Engineer: The target is a TusA family sulfurtransferase protein from Rhodospirillales, and the binder is an antibody Fv, numbered sequentially along each chain.

Target: MGDTTVLDVKGLGCPVPILRANRAVKEMIPGDTLEILATDSDAPQDFEIFCDNTGHRYLGCEKQDDVFVIRLEIVT

Starting design: VH: QVQLQESGPGLVKPSETLSLTCTVSGSSLSSYEFHWVRQPPGKGLEGLGVIGVKSYTNYNSALMSRVTISKDNSKSQVSLKMSSLTAADTAVYYCAREGLDPEDVVWGQGTTVTVSS VL: DIQMTQSPSSLSASLGDRVTISCSASQGIFFALNWYQQKPDGTVKLLIYYASNLASGVPSRFSGSGSGTDYTLTISSLQPEDIATYYCQQDLRFLPTFGGGTKLEIK

A model of the two together, with the target as the first chain:
Amino acid sequence: MGDTTVLDVKGLGCPVPILRANRAVKEMIPGDTLEILATDSDAPQDFEIFCDNTGHRYLGCEKQDDVFVIRLEIVT
Amino acid sequence: QVQLQESGPGLVKPSETLSLTCTVSGSSLSSYEFHWVRQPPGKGLEGLGVIGVKSYTNYNSALMSRVTISKDNSKSQVSLKMSSLTAADTAVYYCAREGLDPEDVVWGQGTTVTVSS
Amino acid sequence: DIQMTQSPSSLSASLGDRVTISCSASQGIFFALNWYQQKPDGTVKLLIYYASNLASGVPSRFSGSGSGTDYTLTISSLQPEDIATYYCQQDLRFLPTFGGGTKLEIK
């Protein structure tokens, strides 16, 4: 069972959300979940590409009002 | 204010295990990740591995069978062990501390390790 | 691991010249690209982080640009203290990897 870390990047645009997520995942272990709160309309796609490039598992994206809630699982 | 000092043997024999220590002053270890990087004579920088805040490690894939990084928060020390040394492991070895932002990075002065019969 | 290819491996330029150093990653790195300067005495110093941000205390003649796999370090007007070897480093993956370095000399 992994922990969930919340990364709030609302109001921030490319490349800042990805760079902060990259720093956050360095502090996490396999099985942990990173939940990203973003408003940049490019963020969901950027995080899919981030997972492809890093090997982490993209779990999905929900939109709640004007906020994208993106989740990924740390794989190593 | 923050200083990293590498220490260990200057000369080691092939097939032995290298043990290096990075002593950190002016900072705790708990909020930072630590890297070991080496530089063979006349060559470029080569990352060996990293240990994160939660002690999770990741190693250079070419060296991962021989490299172990650990830390001791109570002694403010980060350690490198490298087994099965060969002459190719002769290098200057650096430790570096990286904070949440990449600009928050501090390098040690490096320590020279020579692997020779 | 992500491989970083840096060019040229060495460069000789005159004081005041504009110098450009290139760095290419084996896959996209989303601006997670740092530039380091290593002086002849071995001292290593961060110049640029996240592809284009100047580190504190770094002269404005240094600049970085690029995206995707291709990144560039530029020195707008070469100064004597810029004699050094320059390394790019990707910081997207947990284990950062370095380019092969560019040794800069002044003729």

Where is the site?

Analyst: It is mostly helical, with target I18, L19, N22, R23, A24, K26 and E27 on one stretch and D46, I49, F50, N53 and T54 on another. Strand residue D32 and loop residues D3, P15, I29, P30 and T76 complete it. All structures and outcomes here are computed, not measured.

Engineer: The first trial is heavy-chain L100I, in CDR-H3, where leucine's backbone hydrogen-bonds to target R23. Would it be preferred over the starting design?

Analyst: No, neither is predicted to bind better, so leucine stays. Isoleucine keeps that bond and leans on R23, while heavy-chain Y56 loses target P30 and T76.

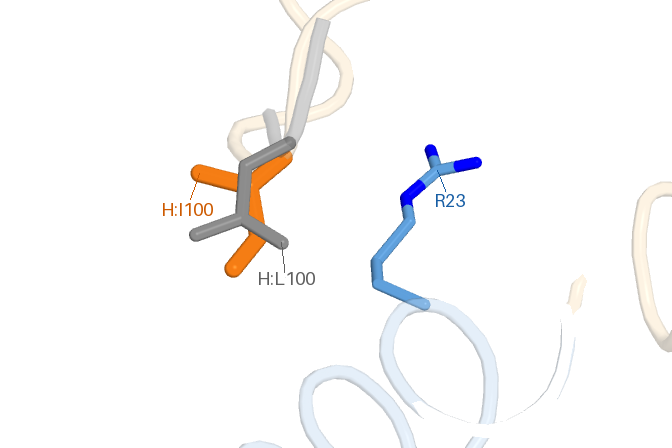
Heavy-chain L100I beside target R23, with the old side chain gray, the new one orange and target residues blue. Only one of the repeated predictions is pictured each time, with dashes for its possible hydrogen bonds; only those that persist from model to model count as bonds in the text.

Engineer: True or false: with heavy-chain L100R at that same position, predicted binding falls.

Analyst: False, it improves, and this becomes the current lead. Arginine keeps the backbone bond and adds a salt bridge to target E27, probably supplying what neither hydrophobic residue can.

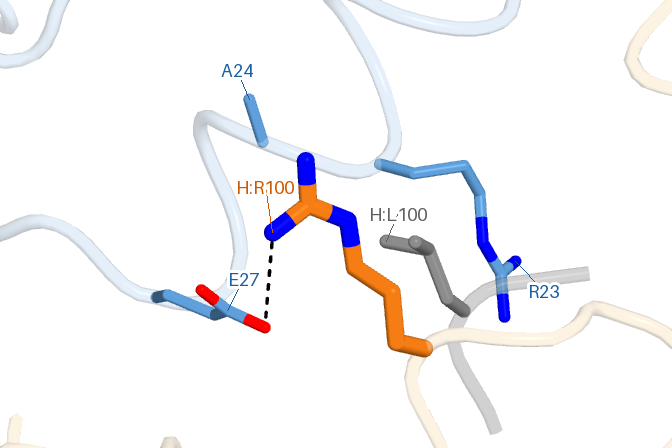
Heavy-chain L100R with target R23, A24 and E27.

Engineer: Light-chain F30, in CDR-L1, rests on target I18, I49 and F50. Is F30L neutral?

Analyst: No, it is predicted to be detrimental and is dropped. The complex cannot be placed reliably, so I can only guess that leucine fits this hydrophobic patch poorly.

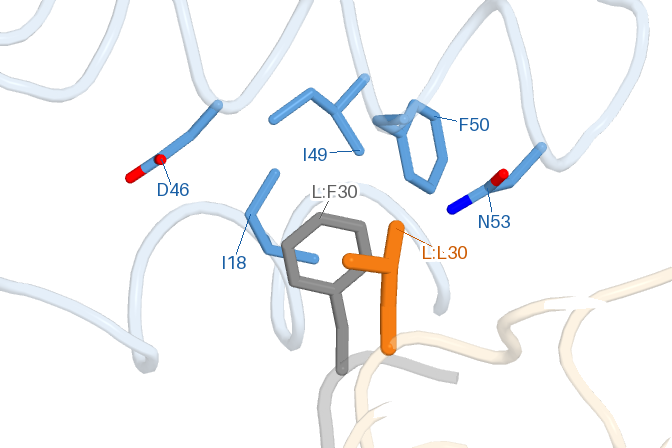
Light-chain F30L with target I18, I49 and F50.

Engineer: Tell me whether light-chain F30P, facing the same patch, affects binding.

Analyst: It seems to: predicted binding weakens, so phenylalanine stays. Again there is no trustworthy pose. Proline has little reach and may distort the loop.

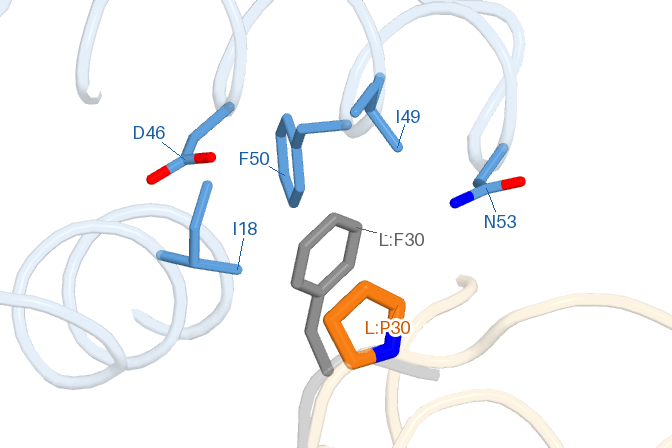
Light-chain F30P with target I18, I49 and F50.

Engineer: Predict the consequence of light-chain F30M there.

Analyst: Probably stronger engagement, and it becomes the current lead. Methionine covers the same residues, while light-chain L92 gains target N53 and heavy-chain Y56 hydrogen-bonds to target T76. A long, flexible side chain may settle into the patch more comfortably.

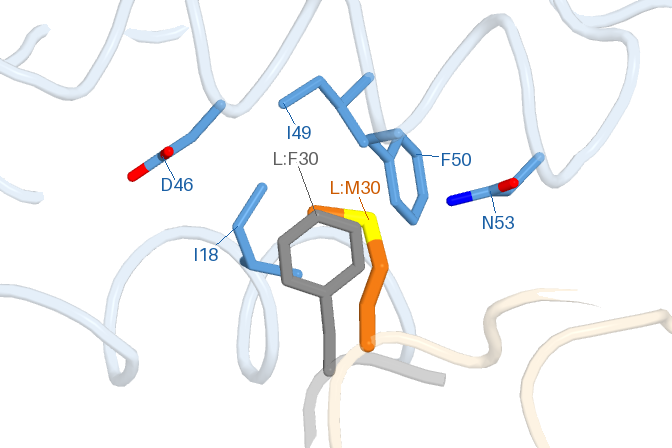
Light-chain F30M with target I18, I49 and F50.

Engineer: Light-chain L92, in CDR-L3, lies against target F50, N53 and T54. Would L92Y be preferred over the current lead?

Analyst: No, the lead is predicted to bind far better and stays. Tyrosine leaves those residues for target N22, and heavy-chain contacts rearrange. The ring is probably too bulky for leucine's spot.

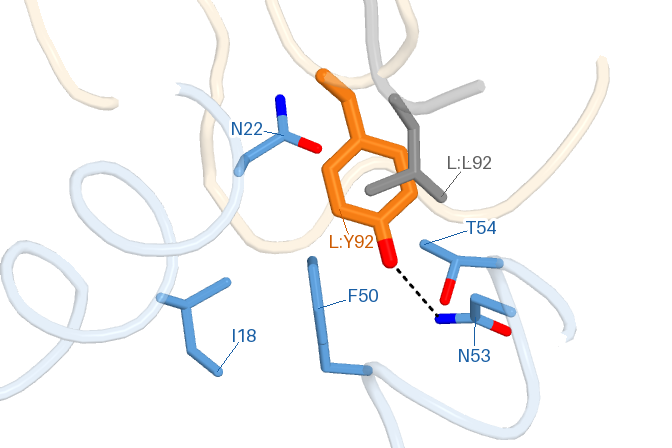
Light-chain L92Y with target N22, F50, N53 and T54.

Engineer: Light-chain P96 has no steady target contact. True or false: P96V lowers predicted binding.

Analyst: False, it raises it, giving a new lead. Valine makes no steady contact either, but light-chain F94 now meets target K26 and heavy-chain E33 pairs with target R23, while heavy-chain Y56 and R100 lose hydrogen bonds. Removing proline may let CDR-L3 sit better.

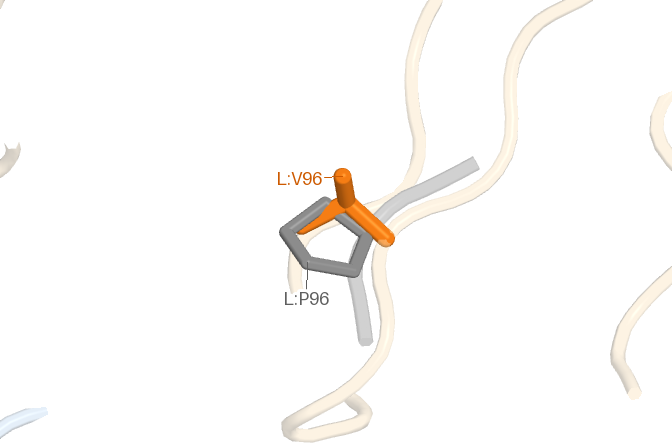
Light-chain P96V, with no target residue close enough to draw.

Engineer: Heavy-chain G99 bonds to target R23 through its backbone, and light-chain L92 still touches target F50, N53 and T54. Are G99P and L92K together neutral?

Analyst: No, they are predicted to be severely detrimental and are discarded. No dependable pose emerges. Proline could bend CDR-H3, or lysine could put charge against F50, but the effects cannot be separated.

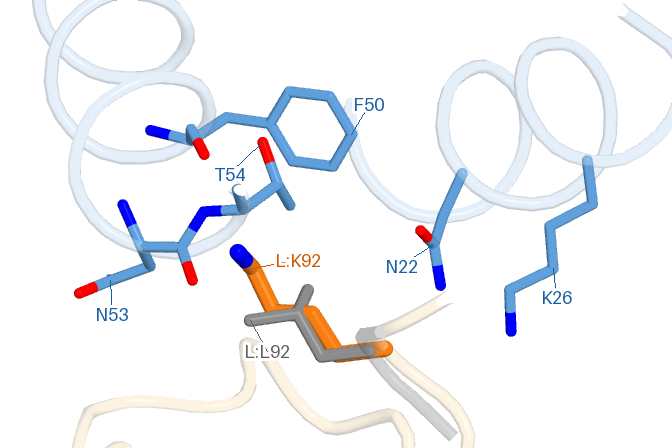
Light-chain L92K, laid onto the earlier design's pose, with target F50, N53 and T54.

Engineer: Heavy-chain Y56, in CDR-H2, covers target I29, P30 and T76. Does Y56L affect binding?

Analyst: It doesn't appear to in the predictions, so tyrosine stays. Leucine keeps only I29, and heavy-chain K54 loses its salt bridges. Gains elsewhere, including a light-chain L92 backbone bond to target N22, may compensate.

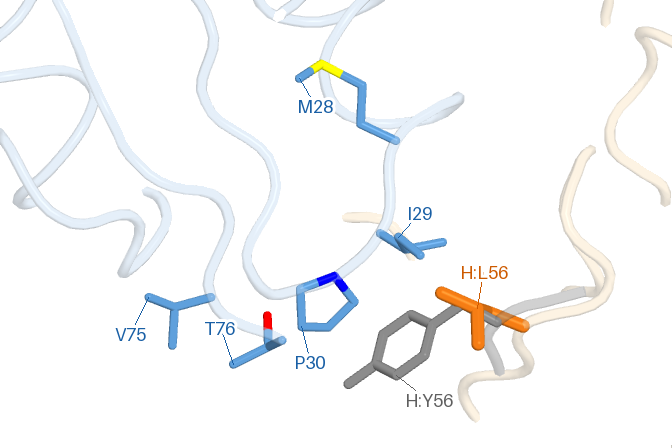
Heavy-chain Y56L with target I29, P30 and T76.

Engineer: Heavy-chain E33 forms a salt bridge with target R23 and touches K26. What do you predict for E33Y?

Analyst: Probably no change in engagement, and the lead stands. Tyrosine hydrogen-bonds to R23 and still touches K26, so a neutral polar partner seems sufficient.

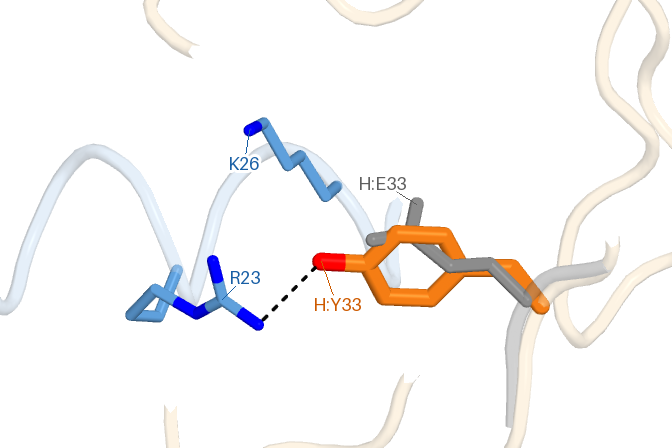
Heavy-chain E33Y with target R23 and K26.

Engineer: Light-chain F94 lies against target K26. Would F94D be preferred?

Analyst: No, the current lead is predicted to bind much better and stays. Aspartate only grazes target K26 and T76, and heavy-chain E33 loses its salt bridge. Covering lysine's hydrocarbon stem apparently matters more here than offering an opposite charge.

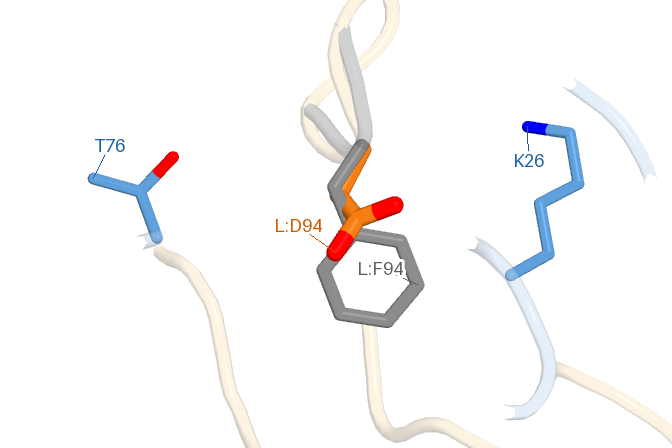
Light-chain F94D with target K26 and T76.

Engineer: Heavy-chain S31 has no steady contact, and light-chain M30 sits on target I18, I49 and F50. True or false: S31G with M30L reduces predicted binding.

Analyst: True, so neither is kept. Glycine makes no steady contact, and leucine touches the same patch. Leucine's earlier result makes it the suspect, though this trial does not isolate it.

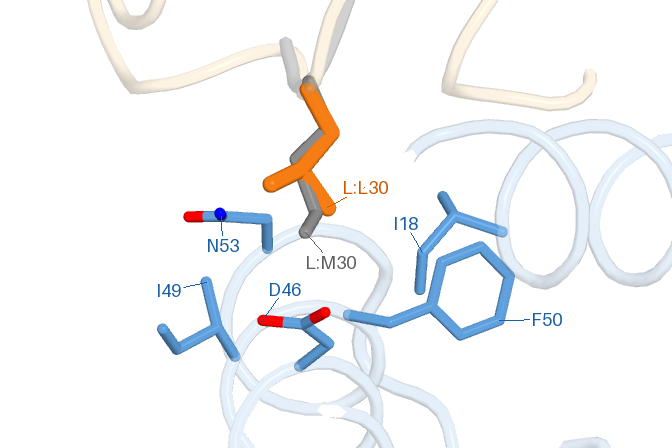
Light-chain M30L with target I18, I49 and F50.

Engineer: Heavy-chain K54 pairs with target D3 and D32 and touches I29. Light-chain Y50 contacts target L19 and R23. Is K54L with Y50F neutral?

Analyst: No, the pair is predicted to be detrimental and is dropped. Leucine retains only I29, and phenylalanine shifts from R23 toward target P15 and I18, keeping L19. Lost salt bridges or the missing hydroxyl could be responsible.

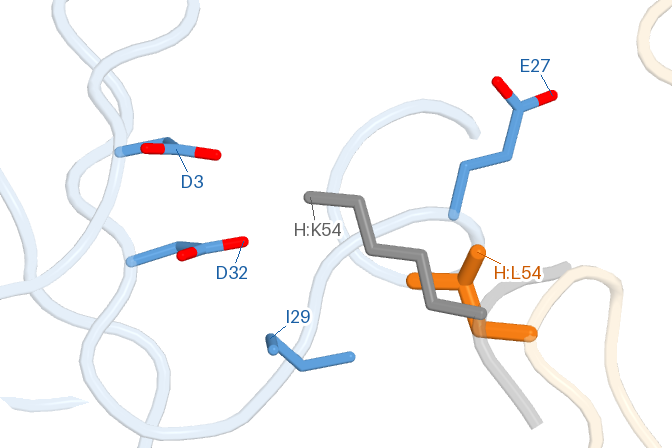
Heavy-chain K54L with target D3, I29 and D32.

Engineer: Tell me whether light-chain M30I affects binding at target I18, I49 and F50.

Analyst: It seems to: modelled binding weakens, so methionine stays. Isoleucine keeps those contacts and adds target N53, so contacts alone don't explain it. Like leucine, it may be too short and branched.

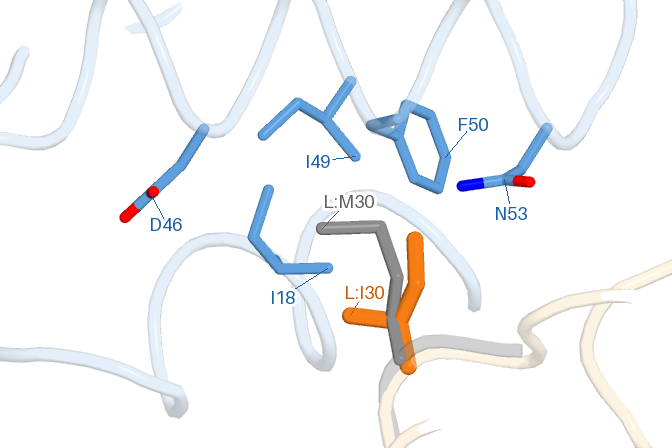
Light-chain M30I with target I18, I49, F50 and N53.

Engineer: Light-chain A32 just brushes target N22. Light-chain R93 touches target T54 and hydrogen-bonds to N53's backbone, while its own backbone bonds to target K26. Predict the consequence of A32N with R93L.

Analyst: Probably stronger engagement, and both enter the current lead. Asparagine hydrogen-bonds to N22, as does the backbone of light-chain L92. The new leucine keeps K26 and T54 but loses N53, and light-chain D91 loses its salt bridge to K26. Better pairing with N22 may help, but neither edit can be credited alone.

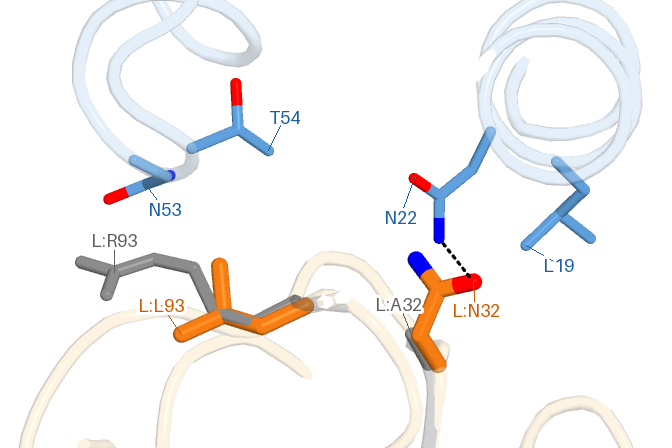
Light-chain A32N and R93L with target N22, N53 and T54.

Engineer: Would heavy-chain G99K be preferred, where glycine's backbone bonds to target R23?

Analyst: No, neither is predicted to bind better, so glycine stays. Lysine keeps the backbone bond, and its side chain finds no partner.

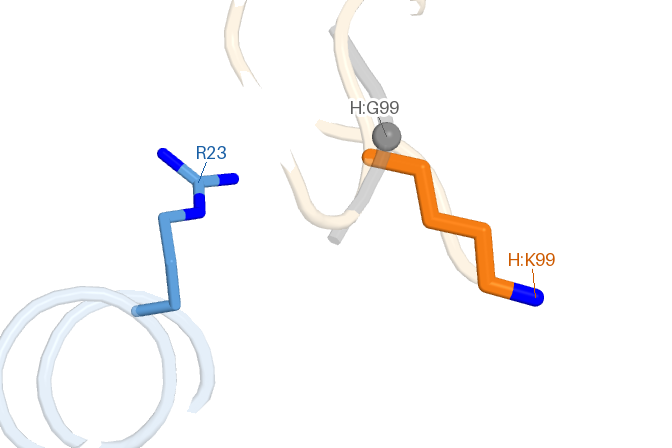
Heavy-chain G99K with target R23.

Engineer: Heavy-chain E103 has no steady target contact. True or false: E103D weakens predicted binding.

Analyst: False, it is about the same, and the lead stands. Aspartate also stays clear of the target, and losing the salt bridge between heavy-chain E33 and target R23 seems tolerable.

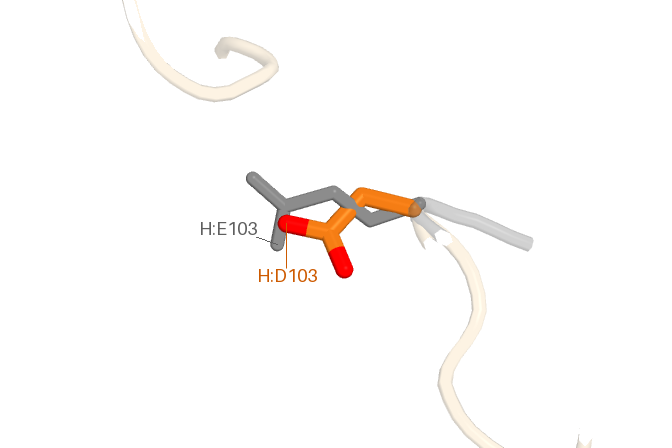
Heavy-chain E103D, with no target residue close enough to draw.

Engineer: Heavy-chain P102 rests against target R23. Is P102R neutral?

Analyst: No, it is predicted to be strongly detrimental and is discarded. Arginine finds no steady contact, and heavy-chain K54 loses its salt bridges. Repulsion from R23 or a loosened loop could explain it.

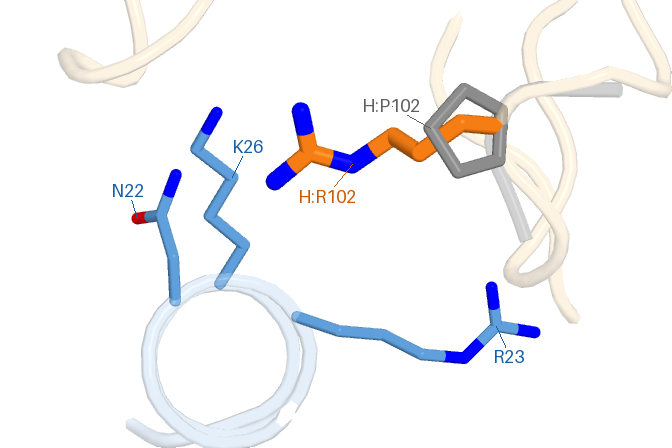
Heavy-chain P102R with target N22, R23 and K26.

Engineer: Which design is best overall?

Analyst: The one with heavy-chain L100R and light-chain F30M, A32N, R93L and P96V. It is predicted to bind far better than the start, with a confidently modelled interface.

Final design: VH: QVQLQESGPGLVKPSETLSLTCTVSGSSLSSYEFHWVRQPPGKGLEGLGVIGVKSYTNYNSALMSRVTISKDNSKSQVSLKMSSLTAADTAVYYCAREGRDPEDVVWGQGTTVTVSS VL: DIQMTQSPSSLSASLGDRVTISCSASQGIMFNLNWYQQKPDGTVKLLIYYASNLASGVPSRFSGSGSGTDYTLTISSLQPEDIATYYCQQDLLFLVTFGGGTKLEIK

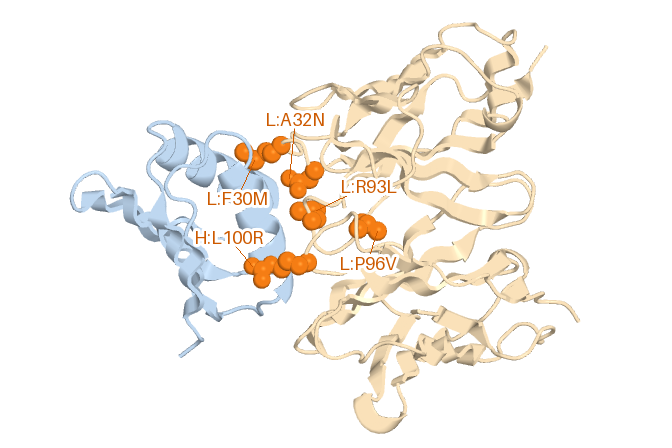
The final complex, with the target pale blue, the binder pale orange and side chains that differ from the start as orange spheres.

Engineer: What does this target want from a binder?

Analyst: On the light chain, the predictions favor methionine at 30 against target I18, I49 and F50, leucine at 92 against F50 and T54, and phenylalanine at 94 over K26. They also favor valine at 96 and, as a pair, asparagine at 32 facing target N22 with leucine at 93.

On the heavy chain, they favor arginine at 100 for target E27. Target R23 is surrounded by heavy-chain E33, E98, P102 and the CDR-H3 backbone, along with light-chain D91. Heavy-chain K54 pairs with target D3 and D32, though its value is not isolated, and heavy-chain 33, 56, 99 and 103 tolerate some change.

The predictions argue against leucine, isoleucine or proline at light-chain 30, tyrosine at 92 and aspartate at 94, and against arginine at heavy-chain 102.